# Side-chain edits in a minibinder against a bacterial OsmC family protein

An exposed β-strand poses a particular chemical problem. Its backbone offers hydrogen bonds to a partner, but water can make those bonds too, so a binder must also complement the surrounding surface. On this target, a bacterial OsmC family protein, that surface mixes aliphatic side chains, glutamates and a glycine-rich helix.

Target sequence: MVGTFGGALEARQIDASGGKLVGEAVGEVELEGNVLVLRRIHVKMRLQGAEAQRETVERVHGFYADNCPLYRSLKPAIAITTEVALDV

Starting binder, 89 residues: GRTVKLSINLTFSDTAKSIVDKIEKVDKEAYDNFKKGASKVELTLRIPYKNKEYDKAGALAAKELKKKGYYKLYLFFNLQNGPVSKYLQ

Modelled complex:
């Protein structure tokens, strides 16, 4: 997810390198019998950038997840949600 | 039910070994908390985007997690740290 988002931003001349983009995911784990089960994932990206970049960042955020192979494979079984925060 | 919050913070300083060690520690902590009556663990994973050495370390860590049988954490880590999709390039 973070790699896919960052690559899409850089293809649109938004620098995500050097720690400007960080991925944060929260997974909810439950014990089912003796097995740990992952029920839900929320992915938050944080990007250090400029206000002028906001429109492009939001547009990329609207589509990037569907181009992530593991997101597409897991989405039918795991509730996966995503958001981005742009730090100006 | 009691919710326990655990986190794994990865930085460009992490190696493949340190990534695996951090994940193994949190996996053990999660299981121990369930044995003590927790009903849910909220596991937060923070990963930086792009550093050549770190991307290599991340790939080696993912391989080691799969080999050690940490399947759920392997998927969780690999979902976050996976390579850029060709569809976006």

All structures and outcomes here are model predictions, not experimental results.

In the starting complex, the binder's second strand runs antiparallel to target residues L21 through V29, with the binder's first and third helices alongside. Each trial edits the template, meaning the best design so far, and is judged against it.

## Trial 1: L45Q

In the prediction, L45Q appears to compromise binding. Binder L45 lies midway along the pairing strand, its backbone hydrogen-bonded to target A25. With glutamine there, the binder cannot be placed reliably. Glutamine has the same backbone groups, so the likely cost is a polar amide where a nonpolar side chain supported the strand. The template keeps L45.

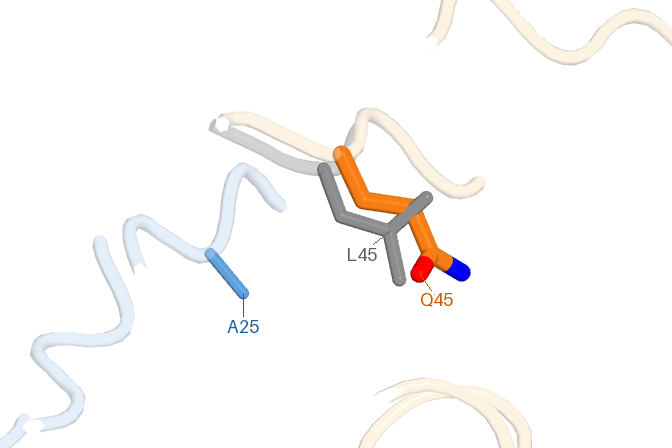
L45Q beside target A25, with the old side chain in gray, the new one in orange and the target in blue. Throughout, dashed lines are the polar contacts of just the one model drawn; the text counts only contacts that most of the models share.

## Trial 2: L45M, I47L and K50S

Following L45M, I47L and K50S, the complex is predicted to be about equally stable. Binder positions 45 and 47 keep their backbone bonds to target A25 and G23, while serine in the adjoining loop gives up the salt bridge to target E10. Tolerance of methionine fits a nonpolar preference at position 45, although combined edits can mask one another. None is carried forward.

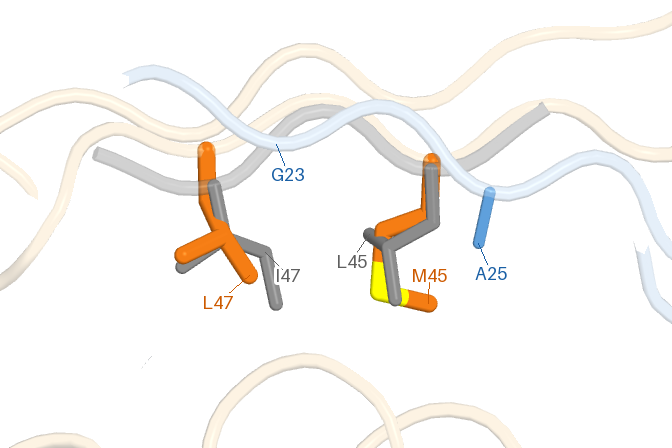
L45M and I47L with target G23 and A25.

## Trial 3: V84S

V84S is predicted to strengthen binding greatly. In the loop after the binder's third helix, valine rests against target G3 and G7, whereas serine meets target T4. Elsewhere, binder K40, L43 and L79 gain contacts with target E30, V29 and L74, respectively. A smaller, polar residue may let the whole binder settle better against the target. This variant becomes the template.

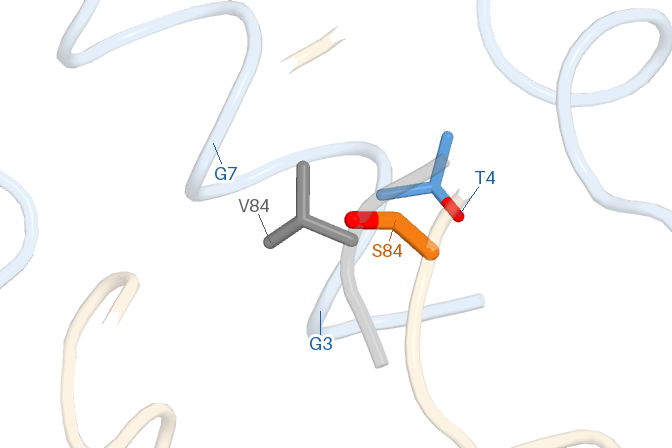
V84S with target G3, T4 and G7.

## Trial 4: V41L

As modelled, V41L appears to compromise binding severely. Binder V41, early in the pairing strand, bonds to the backbone of target V29, but the leucine variant has no dependable bound arrangement. Valine branches at its β-carbon and favors extended backbones more than leucine does, which may matter here. V41 stays.

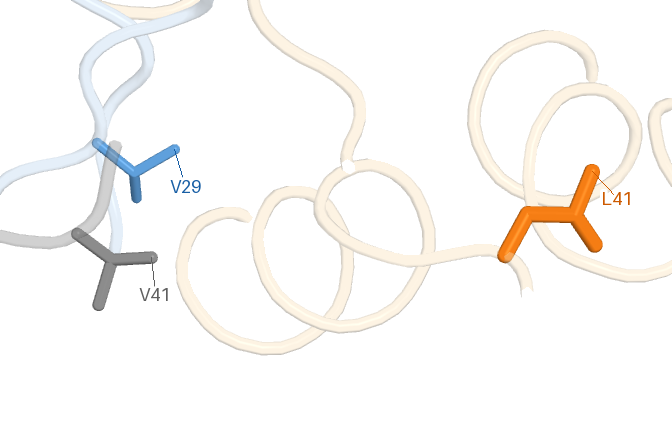
V41L, overlaid on the template's pose, with target V29.

## Trial 5: K72L

Following K72L, the computed complex is more stable. Lysine on the binder's third helix touches target L36, and leucine extends that contact to V29 and L38. Binder Y49 gains contact with target S17 and a backbone bond to G19, and binder K50 recovers its starting salt bridge to target E10. Binder L79 and S84 lose touch with target I41 and T4. Either added nonpolar contact or removal of a charge beside an aliphatic patch could explain the gain. K72L joins the template.

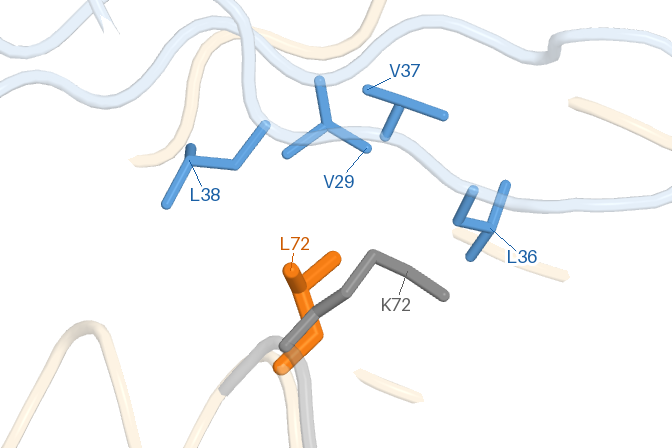
K72L with target V29, L36, V37 and L38.

## Trial 6: Q80Y

Q80Y is expected to weaken binding. Glutamine, on the binder's third helix, lies against target M1 and A25 and makes backbone bonds to V2 and G3. With tyrosine, those bonds shift to target M1 and V2, and the side chain reaches V43 and hydrogen-bonds to the backbone of G23 and E24. However, the contacts that binder Y49 and K50 gained with K72L disappear. The ring may win local contact by displacing the end of the pairing strand. The template keeps Q80.

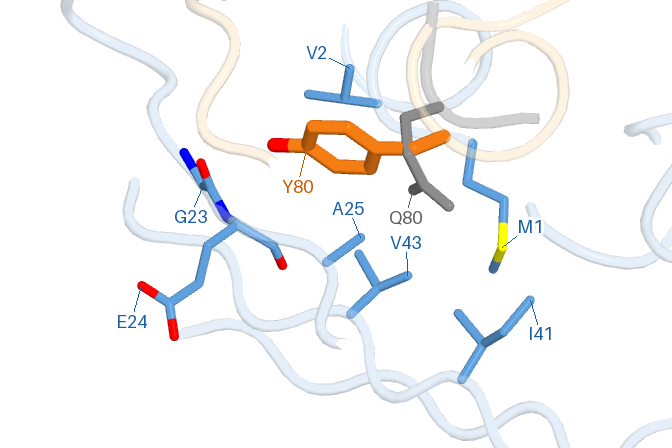
Q80Y with target M1, V2, G23, E24, A25, I41 and V43.

## Trial 7: L72S

By the calculation, L72S appears to be roughly neutral. Serine gives up leucine's contacts with target V29 and L38, but still touches L36 and hydrogen-bonds to its backbone. Among other shifts, binder F76 reaches target L38, and binder Y31 engages target L31 and N34. Because a small polar residue does about as well as leucine, the benefit of K72L probably owes more to removing lysine than to adding hydrophobic surface. L72 remains.

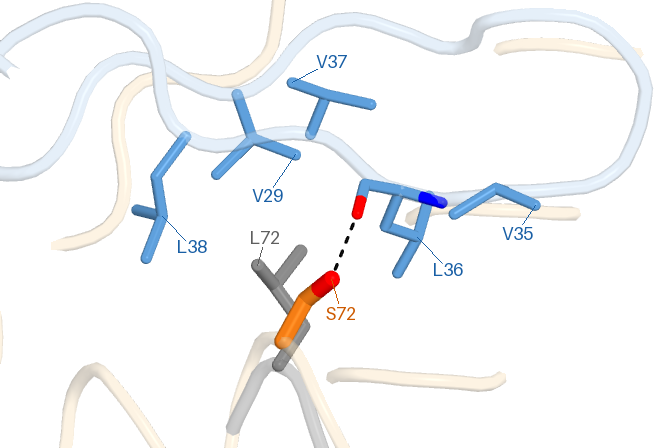
L72S with target V29 and V35 through L38.

## Trial 8: V41Y

Following V41Y, the modelled complex is less stable. Tyrosine keeps the backbone bond to target V29 and also leans against that residue. Binder S39 gains a backbone bond to target L31, but binder F34 and L43 both lose contact with target V29, and F34 also leaves target E30. The ring seems to displace its neighbors. Size alone cannot explain this position, since the smaller leucine fares worse; valine's compact, β-branched shape may be what both lack. The template is unchanged.

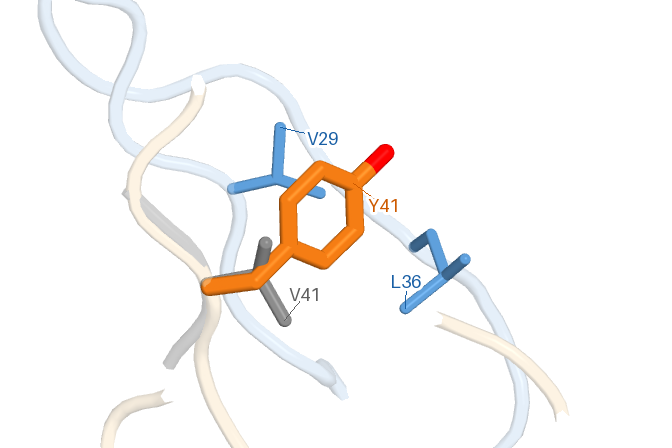
V41Y with target V29 and L36.

## Trial 9: G82D

G82D strengthens predicted binding. Glycine, in the loop after the binder's third helix, only grazes target G3 and T4. Aspartate hydrogen-bonds to the target backbone from M1 through T4 and to the T4 side chain, while binder Q80 loses its backbone bond to target G3. A target helix begins here, and the first turn of a helix has unpaired NH groups and a partial positive charge. The carboxylate plausibly caps it. G82D is carried forward.

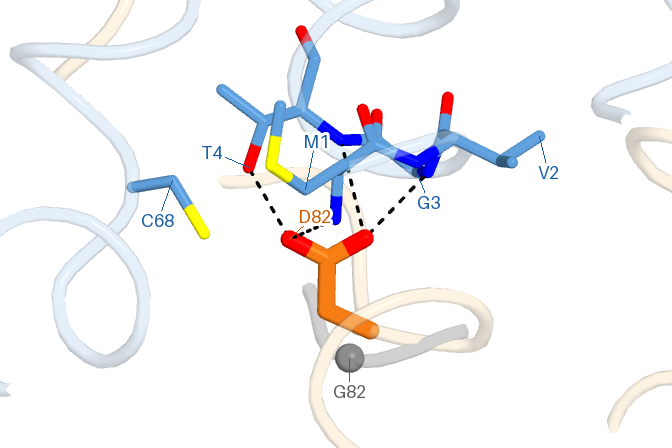
G82D with target M1 through T4 and C68.

## Trial 10: N78I

In the model, N78I appears to make little difference to binding. Asparagine on the binder's third helix just brushes target L70, and isoleucine makes fuller contact. Binder K40 also reaches target E30, but binder L79 loses target Y71, so the gains and the loss may cancel. N78 is retained.

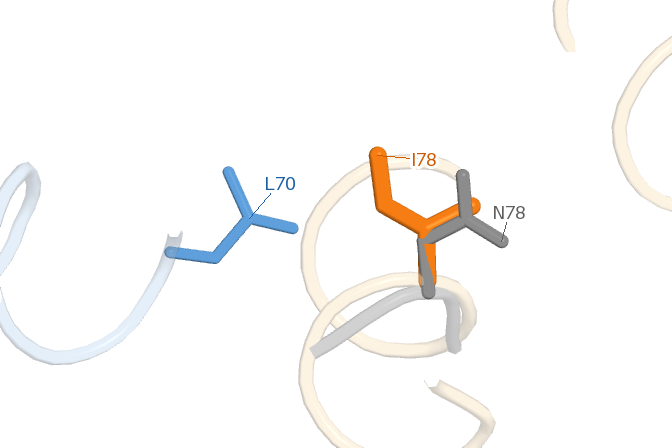
N78I with target L70.

## Trial 11: P48L

Following P48L, the complex is predicted to be far less stable. Binder P48, late in the pairing strand, has only glancing contact with target L21 and V22, yet the leucine variant cannot be positioned with confidence. The contacts do not explain so large an effect. Proline's ring may hold the backbone in a shape that neighboring residues need. The template keeps P48.

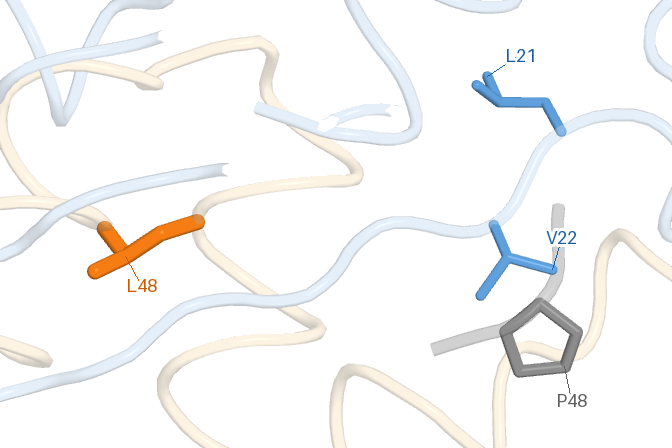
P48L, overlaid on the template's pose, with target L21 and V22.

## Trial 12: A30M, L43I and K50G

Together, A30M, L43I and K50G are computed to strengthen binding. Alanine on the binder's first helix has no lasting target contact, whereas methionine reaches target V29 and L36. Binder I43 preserves the backbone bond to target G27. Binder G50 keeps the backbone bond to target G18 but loses lysine's salt bridge to E10 and contact with S17. Among smaller changes, binder I47 replaces Y49 against target V2.

Methionine may cover the aliphatic patch, isoleucine may steady the strand, and glycine may ease the turn. No variant separates these effects, and all three edits enter the template.

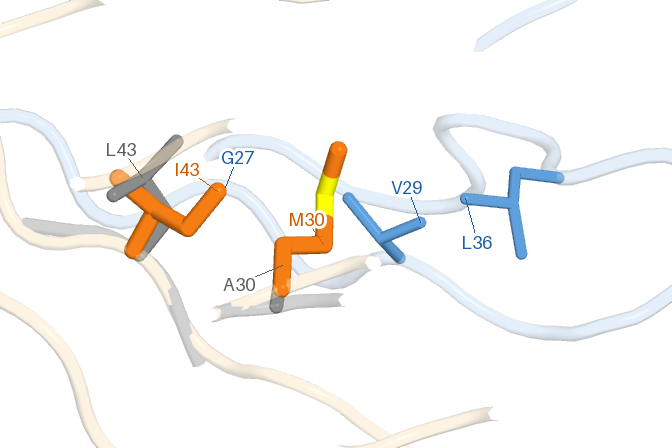
L43I and A30M with target G27, V29 and L36.

## Trial 13: R46I

According to the prediction, R46I appears to be about neutral. Arginine on the pairing strand forms a salt bridge with target E24, and isoleucine keeps the contact without the charge. The ion pair may be worth little in competition with water, or isoleucine's preference for strands may repay its loss. R46 stays.

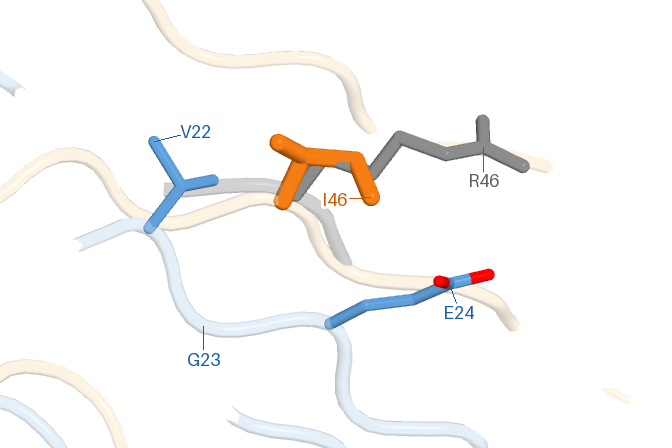
R46I with target V22, G23 and E24.

## Trial 14: P83N

Following P83N, the computed complex is about as stable as before. This binder loop proline scarcely meets target G3 and T4, while asparagine sits against G3. Nearby, binder Q80 and S84 gain hydrogen bonds to the target, but binder F76 and N78 lose contact with target L38 and L70. The region seems to exchange interactions of similar value, and the edit is not kept.

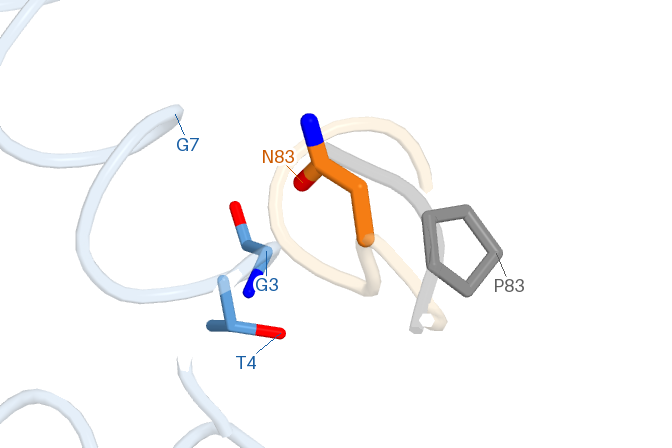
P83N with target G3, T4 and G7.

## Trial 15: F34I, I43F and Q89E

The combination of F34I, I43F and Q89E is predicted to weaken binding. On the binder's first helix, F34 spans target V29, E30, L31 and L36, but isoleucine reaches only L31 and L36. Binder F43 keeps the backbone bond to target G27 and adds contact with G27 and V29. At the binder's end, E89 loses glutamine's backbone hydrogen bond to target R12. Binder L72 and F76 also lose target L36 and L38. Poorer coverage of the aliphatic patch is a plausible cause, though no single edit can be blamed. The template stands.

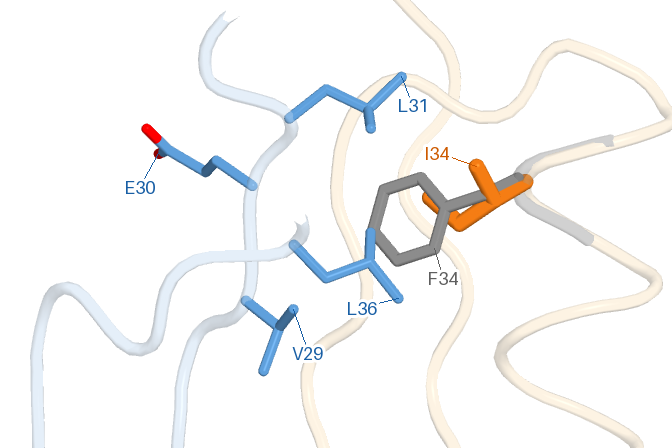
F34I with target V29, E30, L31 and L36.

## Trial 16: I47V

As calculated, I47V appears to be essentially neutral. Both residues touch target V2 and maintain the strand's backbone bond to target G23, with some contacts shifting elsewhere. Both are nonpolar and β-branched, so isoleucine's extra carbon seems dispensable. I47 is retained.

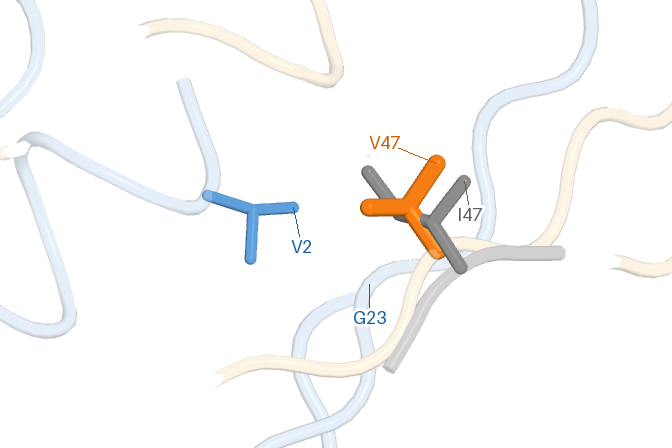
I47V with target V2 and G23.

## The design with A30M, L43I, K50G, K72L, G82D and V84S

The best design overall is the template from trial 12, which is predicted to bind far better than the start.

Final sequence: GRTVKLSINLTFSDTAKSIVDKIEKVDKEMYDNFKKGASKVEITLRIPYGNKEYDKAGALAAKELKKKGYYLLYLFFNLQNDPSSKYLQ

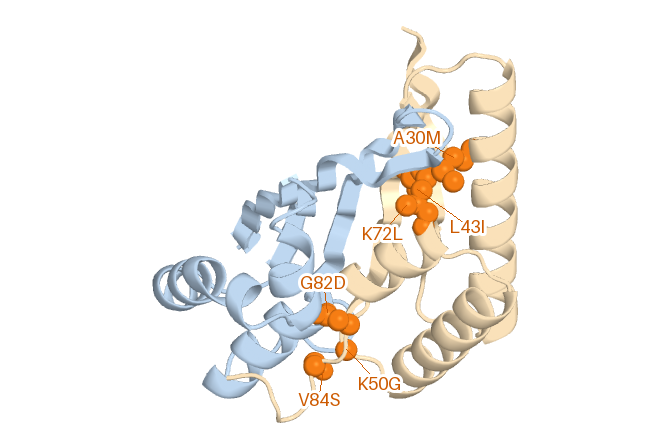
The whole final complex, with the target in pale blue, the binder in pale orange and side chains that differ from the start as orange spheres.

## What this target wants from a binder

The predictions favor a binder strand whose positions 41, 43, 45, 47 and 49 pair with the backbone of target V29, G27, A25, G23 and L21. Side chains matter even where the bonds come from the backbone. Binder position 41 prefers valine, 43 accommodates leucine or isoleucine, 45 and 47 suit nonpolar residues, and 48 prefers proline to leucine. Binder Y49, F76 and L79 also make broad contacts, although no trial tests them.

At the start of the target's first helix, the models favor small polar groups: aspartate at binder position 82 as a likely cap, and serine at 84. Over target V29, L31 and L36, they favor nonpolar cover from binder M30 and F34, though that evidence comes from combined edits. Binder position 72 takes either leucine or serine. The salt bridges to target E10 and E24 appear expendable.

The predictions argue against glutamine at binder position 45, leucine or tyrosine at 41, leucine at 48, lysine at 72, tyrosine at 80 and valine at 84. A larger side chain that adds contacts of its own is best avoided when it costs contacts elsewhere.